Researcher: The surface this nanobody covers is a mostly helical patch on an ASCH domain-containing protein from Verrucomicrobia bacterium SCN 57-15.

The target sequence is: MILSFGLAKAPALAKTKTVTRRDWSDKYASQFRPGTIHSAWTAAPYARGKFIGKIEIISIQREALVNLSKSREYAREELRKEGGLWTLPEFLKLFEELRFGHPFRVEFKWL

The starting nanobody is: EVQLVESGGGLVQAGGSLRLSCVASGIDFGSEIMAWYRQPPGNERDWVATIVGTLTFYADSVKGRFTVSRDNAKNTLYLQMNSLEPEDTATYYCWDWDNDIWGQGTLVTVSS

Computed backbone of the complex, before any changes:
Amino acid sequence: MILSFGLAKAPALAKTKTVTRRDWSDKYASQFRPGTIHSAWTAAPYARGKFIGKIEIISIQREALVNLSKSREYAREELRKEGGLWTLPEFLKLFEELRFGHPFRVEFKWL
Amino acid sequence: EVQLVESGGGLVQAGGSLRLSCVASGIDFGSEIMAWYRQPPGNERDWVATIVGTLTFYADSVKGRFTVSRDNAKNTLYLQMNSLEPEDTATYYCWDWDNDIWGQGTLVTVSS
Repeated sequence: MILSFGLAKAPALAKTKTVTRRDWSDKYASQFRPGTIHSAWTAAPYARGKFIGKIEIISIQREALVNLSKSREYAREELRKEGGLWTLPEFLKLFEELRFGHPFRVEFKWL
Repeated sequence: EVQLVESGGGLVQAGGSLRLSCVASGIDFGSEIMAWYRQPPGNERDWVATIVGTLTFYADSVKGRFTVSRDNAKNTLYLQMNSLEPEDTATYYCWDWDNDIWGQGTLVTVSS
């Protein structure tokens, strides 16, 4: 599969981003099982995206966004893994409207 | 430094309402993330509600009954509690996430 990192382009290019949160359906998310390998891009190819590299899925599960607000240590570590671009309020604003309930927390490693 | 003082707790009959206040003192009430927690007698501290800018989040047990809000001009966080139940009996604490400080709490007792 292809994953786009348009909002987190710099940390994806630097390969320091190891977690992404995605508002996916259960059906779409089922394609990203642990151990599966996918292609990371700066945007979709039809939007003139650039290939960054390959990633391997470590874990994928739904997580309530509000959990980030319940522990400062958890928030700091998760925001660092997301790429270090946002404060918690800024990050939560990206998910103001959810289509599929709690987003999937996807942890991955760069190959 | 920054301190938080809760008030508005007391004894109320089931079905009643209370409004809790959390007043911040100090030089900076610019915190974007604040929360209400409660500790029922003999139990752990439980999350109640969080406000992040204009976004609000609620525990399932209080959705539709409780409302968190803030008045930045008064440096005050509010918790409006309606349709109170005996299970809402607890000491209520406010938490300033940005500064990692807690108030001393205000006791709410809901009688049958």

What holds them together?

Modeller: All structures and effects here come from comparing computed models, not from measurement. Numbering is sequential along each chain, without an antibody scheme. The binder's CDR1 and CDR2 cover target V66, L88, P89, L92 and E96, framework W47 meets target V66 and K70, and CDR3 gathers around target R72. Each round edits the parent sequence, the best binder so far.

Researcher: In which direction do T50->L and D98->W push binding?

Modeller: Sharply downward, by prediction. CDR2's T50 only grazes target V66 and S69, and CDR3's D98 grazes R72. The larger replacements may not fit, but there is no reliable pose to inspect.

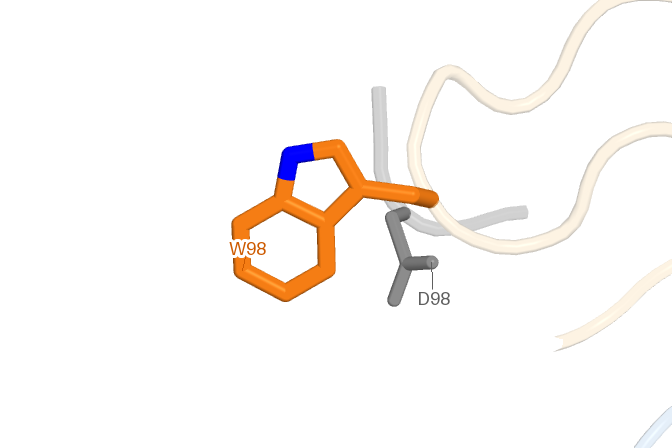
D98->W, with no target residue near enough to draw; close-ups show old side chains gray, new ones orange and target residues blue. Dashes in these pictures mark polar contacts in a single prediction; the discussion ignores those that don't recur across predictions.

Researcher: Would E32->K with W97->Y be preferred over the parent sequence?

Modeller: No, the parent is predicted to bind better. CDR1's position 32 still touches target P89 despite the charge reversal. CDR3's Y97 keeps target S69, L88 and the backbone hydrogen bond to R72, losing A75. These small differences don't clearly explain the drop.

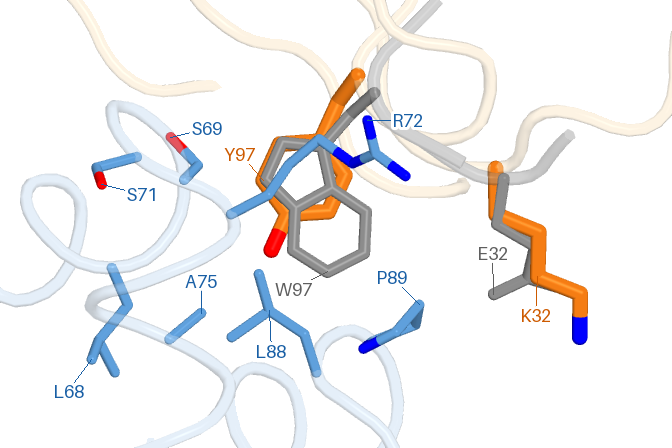
W97->Y and E32->K near target R72, A75, L88 and P89.

Researcher: What do L55->E, F57->V and D100->W do to affinity?

Modeller: They greatly reduce predicted affinity, leaving no dependable pose. In the parent, L55 lies against target L92 and E96, F57 covers V66, and D100 forms a salt bridge with R72. A glutamate beside target E96 could be repelled.

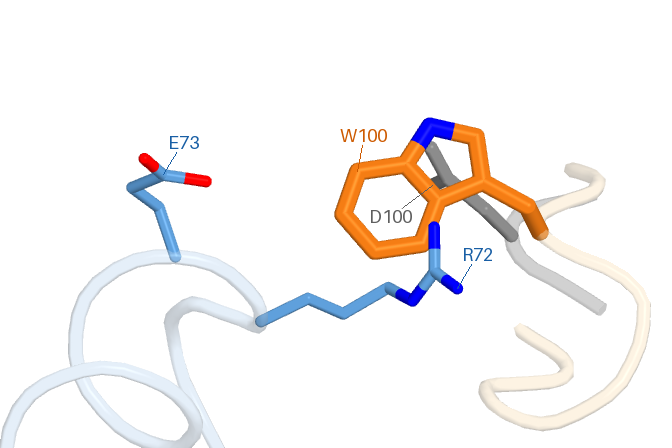
D100->W overlaid on the parent's pose, near target R72 and E73.

Researcher: Does the variant with L55->V, F57->P and W97->G lose affinity?

Modeller: Yes, heavily in the prediction, and its placement is uncertain. All three shrink hydrophobic side chains, and glycine removes the ring that touches target S69, R72, A75 and L88.

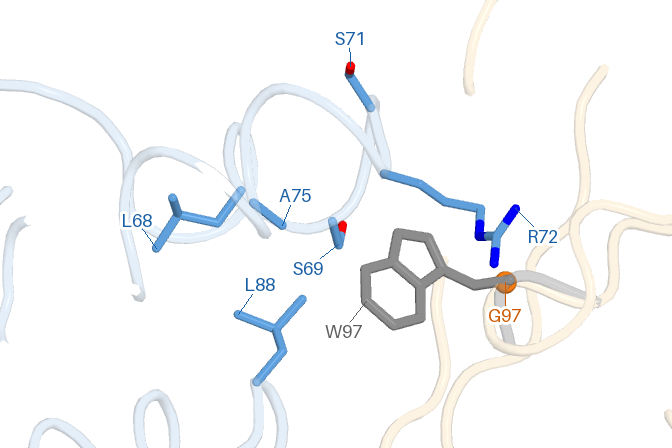
W97->G overlaid on the parent's pose, near target S69, R72, A75 and L88.

Researcher: Which way do E32->D, F57->M and W95->Y move binding?

Modeller: Far downward, with no trustworthy modelled pose. The parent's F57 covers target V66, and CDR3's W95 lies against K70 and R72. Broad rings suit such long basic side chains, so a smaller one may cost contact.

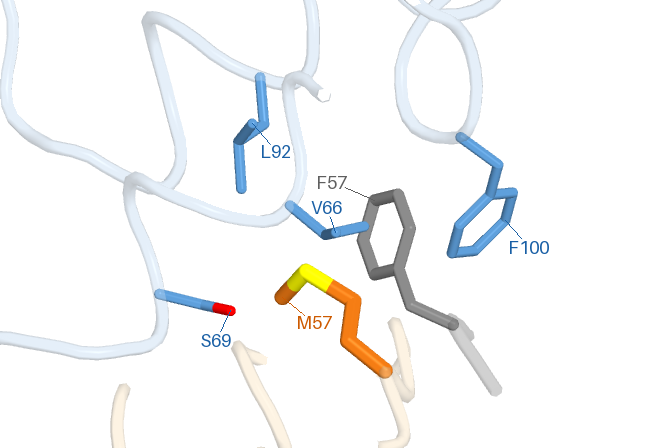
F57->M near target V66, S69 and L92.

Researcher: Would I33->G, T50->D and D100->T be preferred?

Modeller: No, the prediction strongly favors the parent and cannot place the variant. Glycine removes the CDR1 side chain covering target L88 and P89, aspartate brings charge near V66, and threonine cannot form the R72 salt bridge.

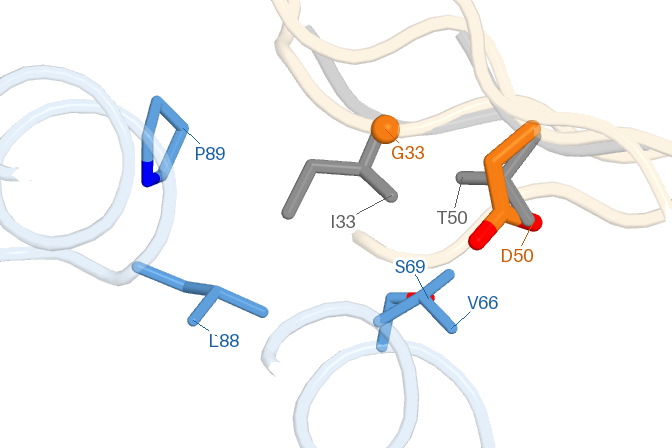
T50->D and I33->G overlaid on the parent's pose, near target V66, S69, L88 and P89.

Researcher: How do E32->D, W97->F and D98->E affect affinity?

Modeller: They raise predicted affinity, and this becomes the parent sequence. D32 still touches target P89, and E98 still skims R72. F97 loses A75 but keeps target S69, R72, L88 and the backbone hydrogen bond. A compact nonpolar ring may suit this spot, though the contacts don't explain the gain.

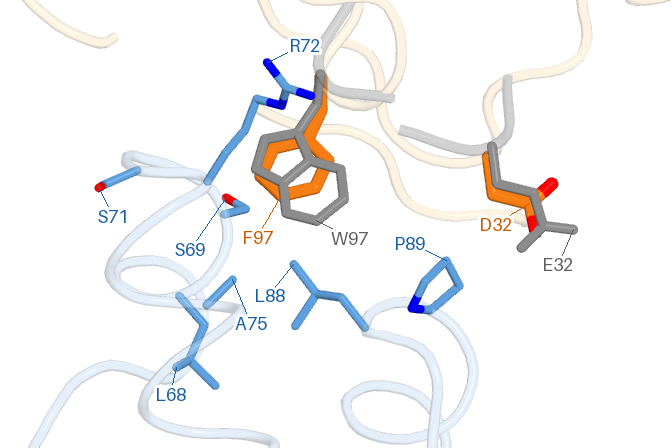
W97->F and E32->D near target S69, R72, L88 and P89.

Researcher: Is affinity lost with F57->Y, W95->Y and F97->P?

Modeller: Yes, a large loss is predicted, without a credible pose. The parent's three rings cover target V66, K70, R72 and L88. Proline lacks a backbone NH and restricts the loop, which could disrupt the hydrogen bond to R72.

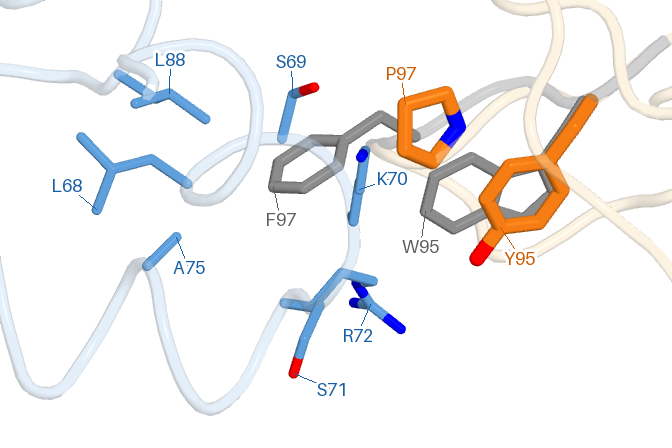
F97->P and W95->Y overlaid on the parent's pose, near target K70, R72 and L88.

Researcher: Where do I33->T, L55->Y and F97->W take binding?

Modeller: Steeply downward in the model, with the pose unresolved. W97 is tolerated in the starting design, so suspicion falls on polar threonine against target L88 and P89, or bulky tyrosine where L55 now meets K93 and E96.

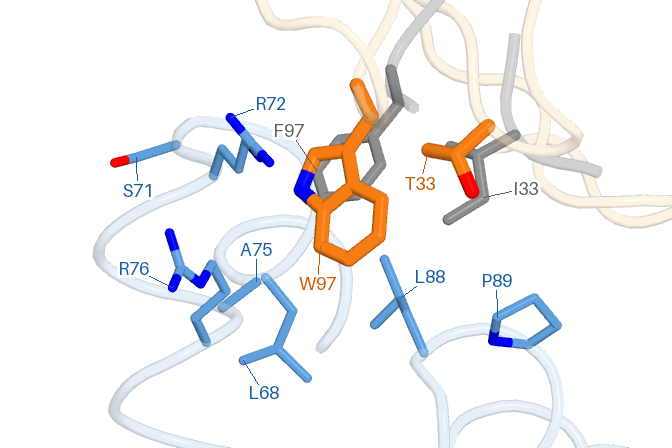
F97->W and I33->T near target R72, L88 and P89.

Researcher: Would D32->N, V52->D and D100->G beat the parent?

Modeller: No, predicted binding is far weaker, with no settled pose. CDR2's V52 rests on target P89 and L92, where burying a charge would probably be costly. Glycine also gives up the side chain that meets target R72.

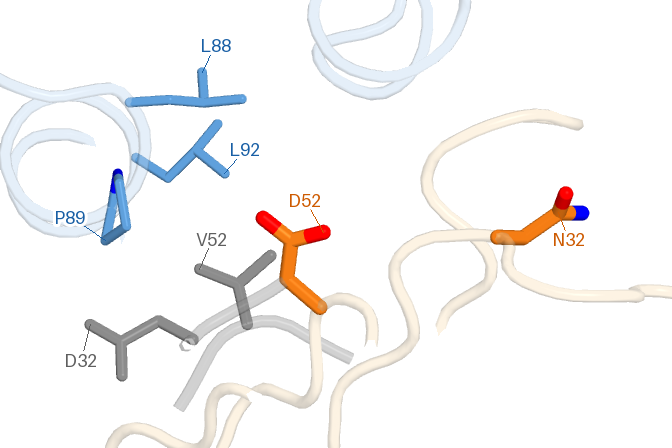
V52->D and D32->N near target L88, P89 and L92.

Researcher: What happens to affinity with D32->N, I33->T and L55->A?

Modeller: Predicted affinity falls steeply, and no convincing pose emerges. Threonine again brings a hydroxyl toward target L88 and P89, while alanine probably cannot reach K93 and E96.

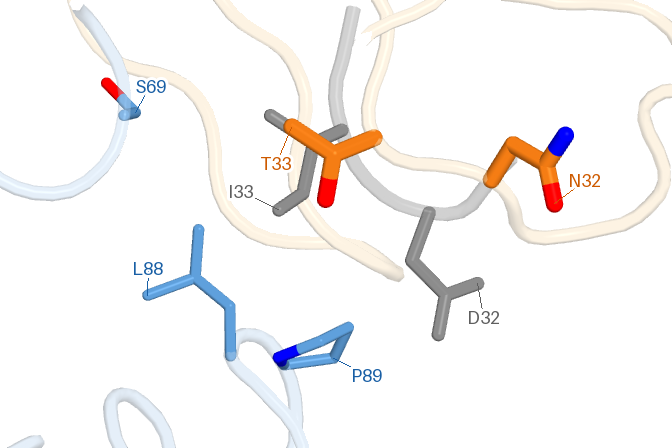
I33->T and D32->N near target S69, L88 and P89.

Researcher: Do D32->E, I33->V and F97->W cost affinity?

Modeller: Yes, a great deal by prediction, and the pose is unreliable. E32 and W97 restore starting residues, which points toward valine being too short for target L88 and P89. The inherited E98 keeps this from being a clean test.

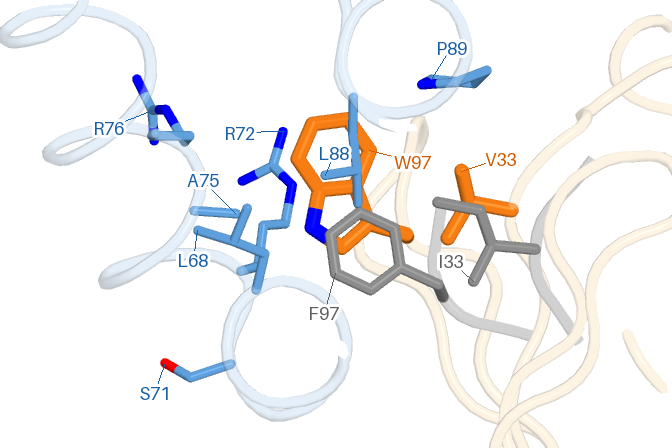
F97->W and I33->V near target R72, L88 and P89.

Researcher: In which direction do D32->E, F57->Y and D100->N push binding?

Modeller: Upward in the prediction, giving a new parent sequence. The longer E32 keeps target P89 and adds a salt bridge to K93. Y57 keeps V66 and hydrogen-bonds to E96. N100 still contacts target R72 without a salt bridge, so that charge pair appears dispensable here.

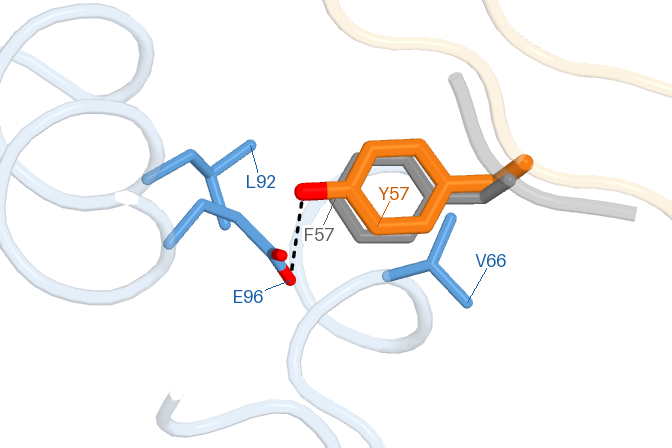
F57->Y near target V66, L92 and E96.

Researcher: Would T56->L with E98->S be preferred?

Modeller: Yes, it is predicted to bind better, and both edits carry forward. CDR2's position 56 has no stable target contact either way, and 98 only brushes target R72. L55 gains target L92, while Y57 loses its hydrogen bond to E96. The benefit may be indirect, through loop shape.

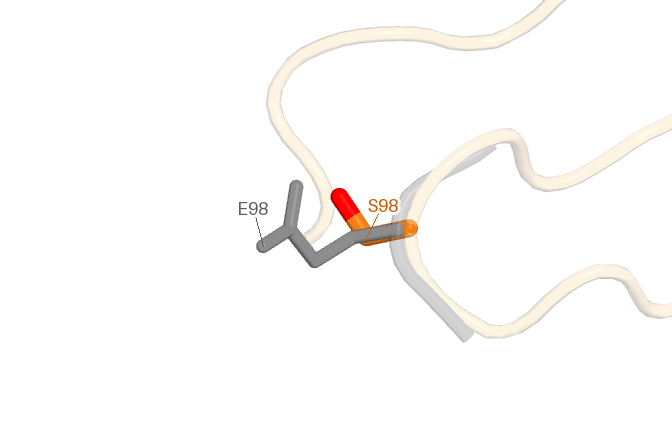
E98->S, with no target residue near enough to draw.

Researcher: What do I33->F, Y57->S and F97->L do to affinity?

Modeller: They cut predicted affinity sharply, leaving the pose undetermined. Phenylalanine may crowd target L88 and P89. The other edits remove the rings covering target V66 and the site around R72, where the parent's F97 now also reaches A75.

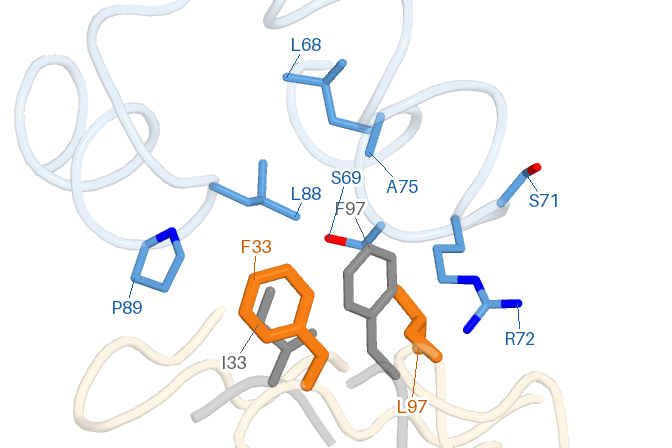
F97->L and I33->F near target R72, A75, L88 and P89.

Researcher: Does the variant with L55->F and S98->I lose affinity?

Modeller: Yes, predicted affinity drops. F55 keeps target E96 but trades L92 for K93, and V52 loses target P89. I98 gains P89 and a backbone hydrogen bond to R72, and Y57 regains its bond to E96. The new bonds may not repay the lost hydrophobic packing.

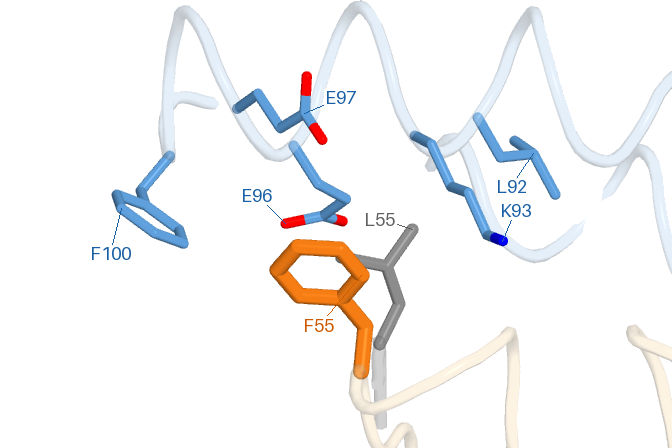
L55->F near target L92, K93 and E96.

Researcher: Which way do E32->T, W95->F and S98->R move binding?

Modeller: Far downward, with no secure predicted pose. E32 touches target P89 in the parent. Phenylalanine offers target K70 and R72 less surface than tryptophan, and arginine puts like charge near R72.

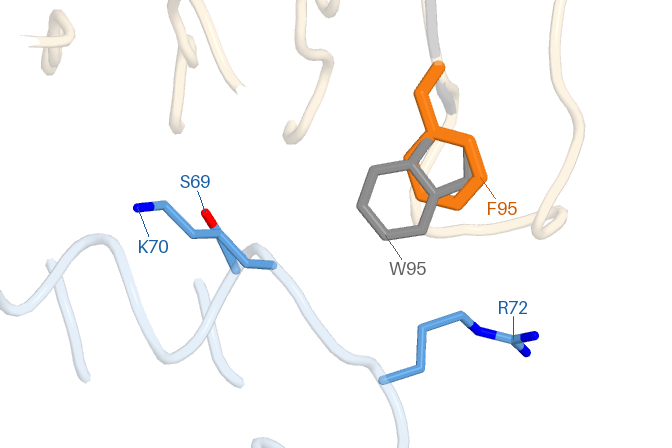
W95->F overlaid on the parent's pose, near target S69, K70 and R72.

Researcher: Would I33->V with V52->I be preferred?

Modeller: No, the parent is predicted to bind far better. I52 keeps target P89 and L92, but V33 merely grazes S69, L88 and P89, where isoleucine sits snugly on the latter two. That suggests the missing methyl group matters, although I52 could contribute.

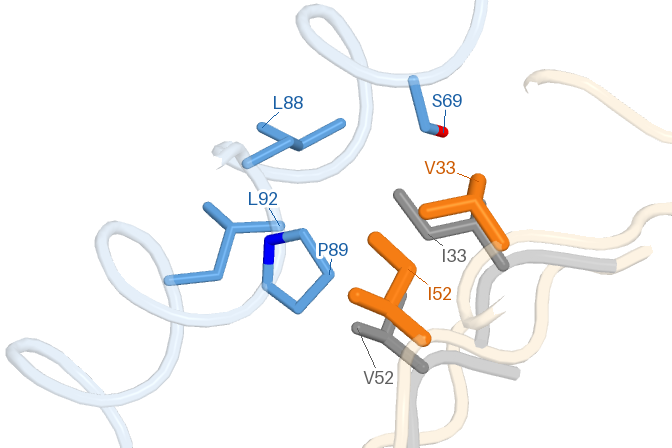
V52->I and I33->V near target S69, L88, P89 and L92.

Researcher: How do V52->F, Y57->H and F97->L affect affinity?

Modeller: They greatly lower predicted affinity, and the binder cannot be placed reliably. Phenylalanine may overfill the space by target P89 and L92, histidine is a more polar cover for V66, and leucine removes the flat face against R72.

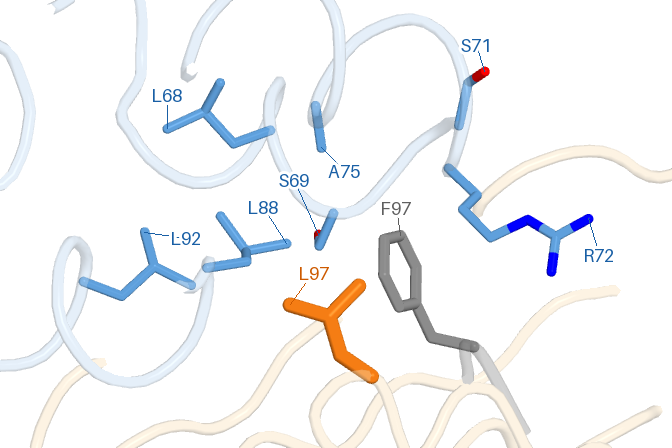
F97->L near target S69, R72, A75 and L88.

Researcher: Which design comes out best?

Modeller: The one from round 14, carrying T56->L, F57->Y, W97->F, D98->S and D100->N relative to the start. Its modelled interface is confident, and its predicted binding is far better.

Its sequence is: EVQLVESGGGLVQAGGSLRLSCVASGIDFGSEIMAWYRQPPGNERDWVATIVGTLLYYADSVKGRFTVSRDNAKNTLYLQMNSLEPEDTATYYCWDFSNNIWGQGTLVTVSS

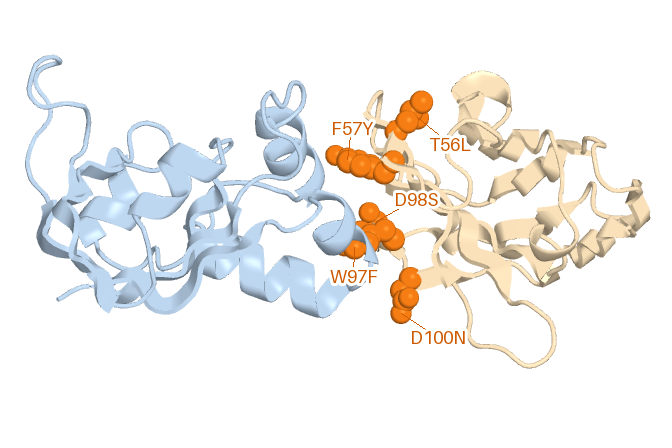
The final complex, with the target pale blue, the binder pale orange and side chains changed from the start as orange spheres.

Researcher: What does this target want from a binder?

Modeller: The predictions favor closely fitted aliphatic side chains over target L88, P89 and L92, supplied by binder I33, V52 and L55. They favor aromatics around target V66, K70 and R72: W47, phenylalanine or tyrosine at 57, W95, and F97 with its backbone hydrogen bond. Binder T50 adds contact with V66, while E32 and N100 touch P89 and R72 without needing salt bridges.

They disfavor resizing that aliphatic cluster, putting charge into it, shrinking W95, or losing the rings at 57 and 97. Since edits always come in groups, each single-position preference remains an inference.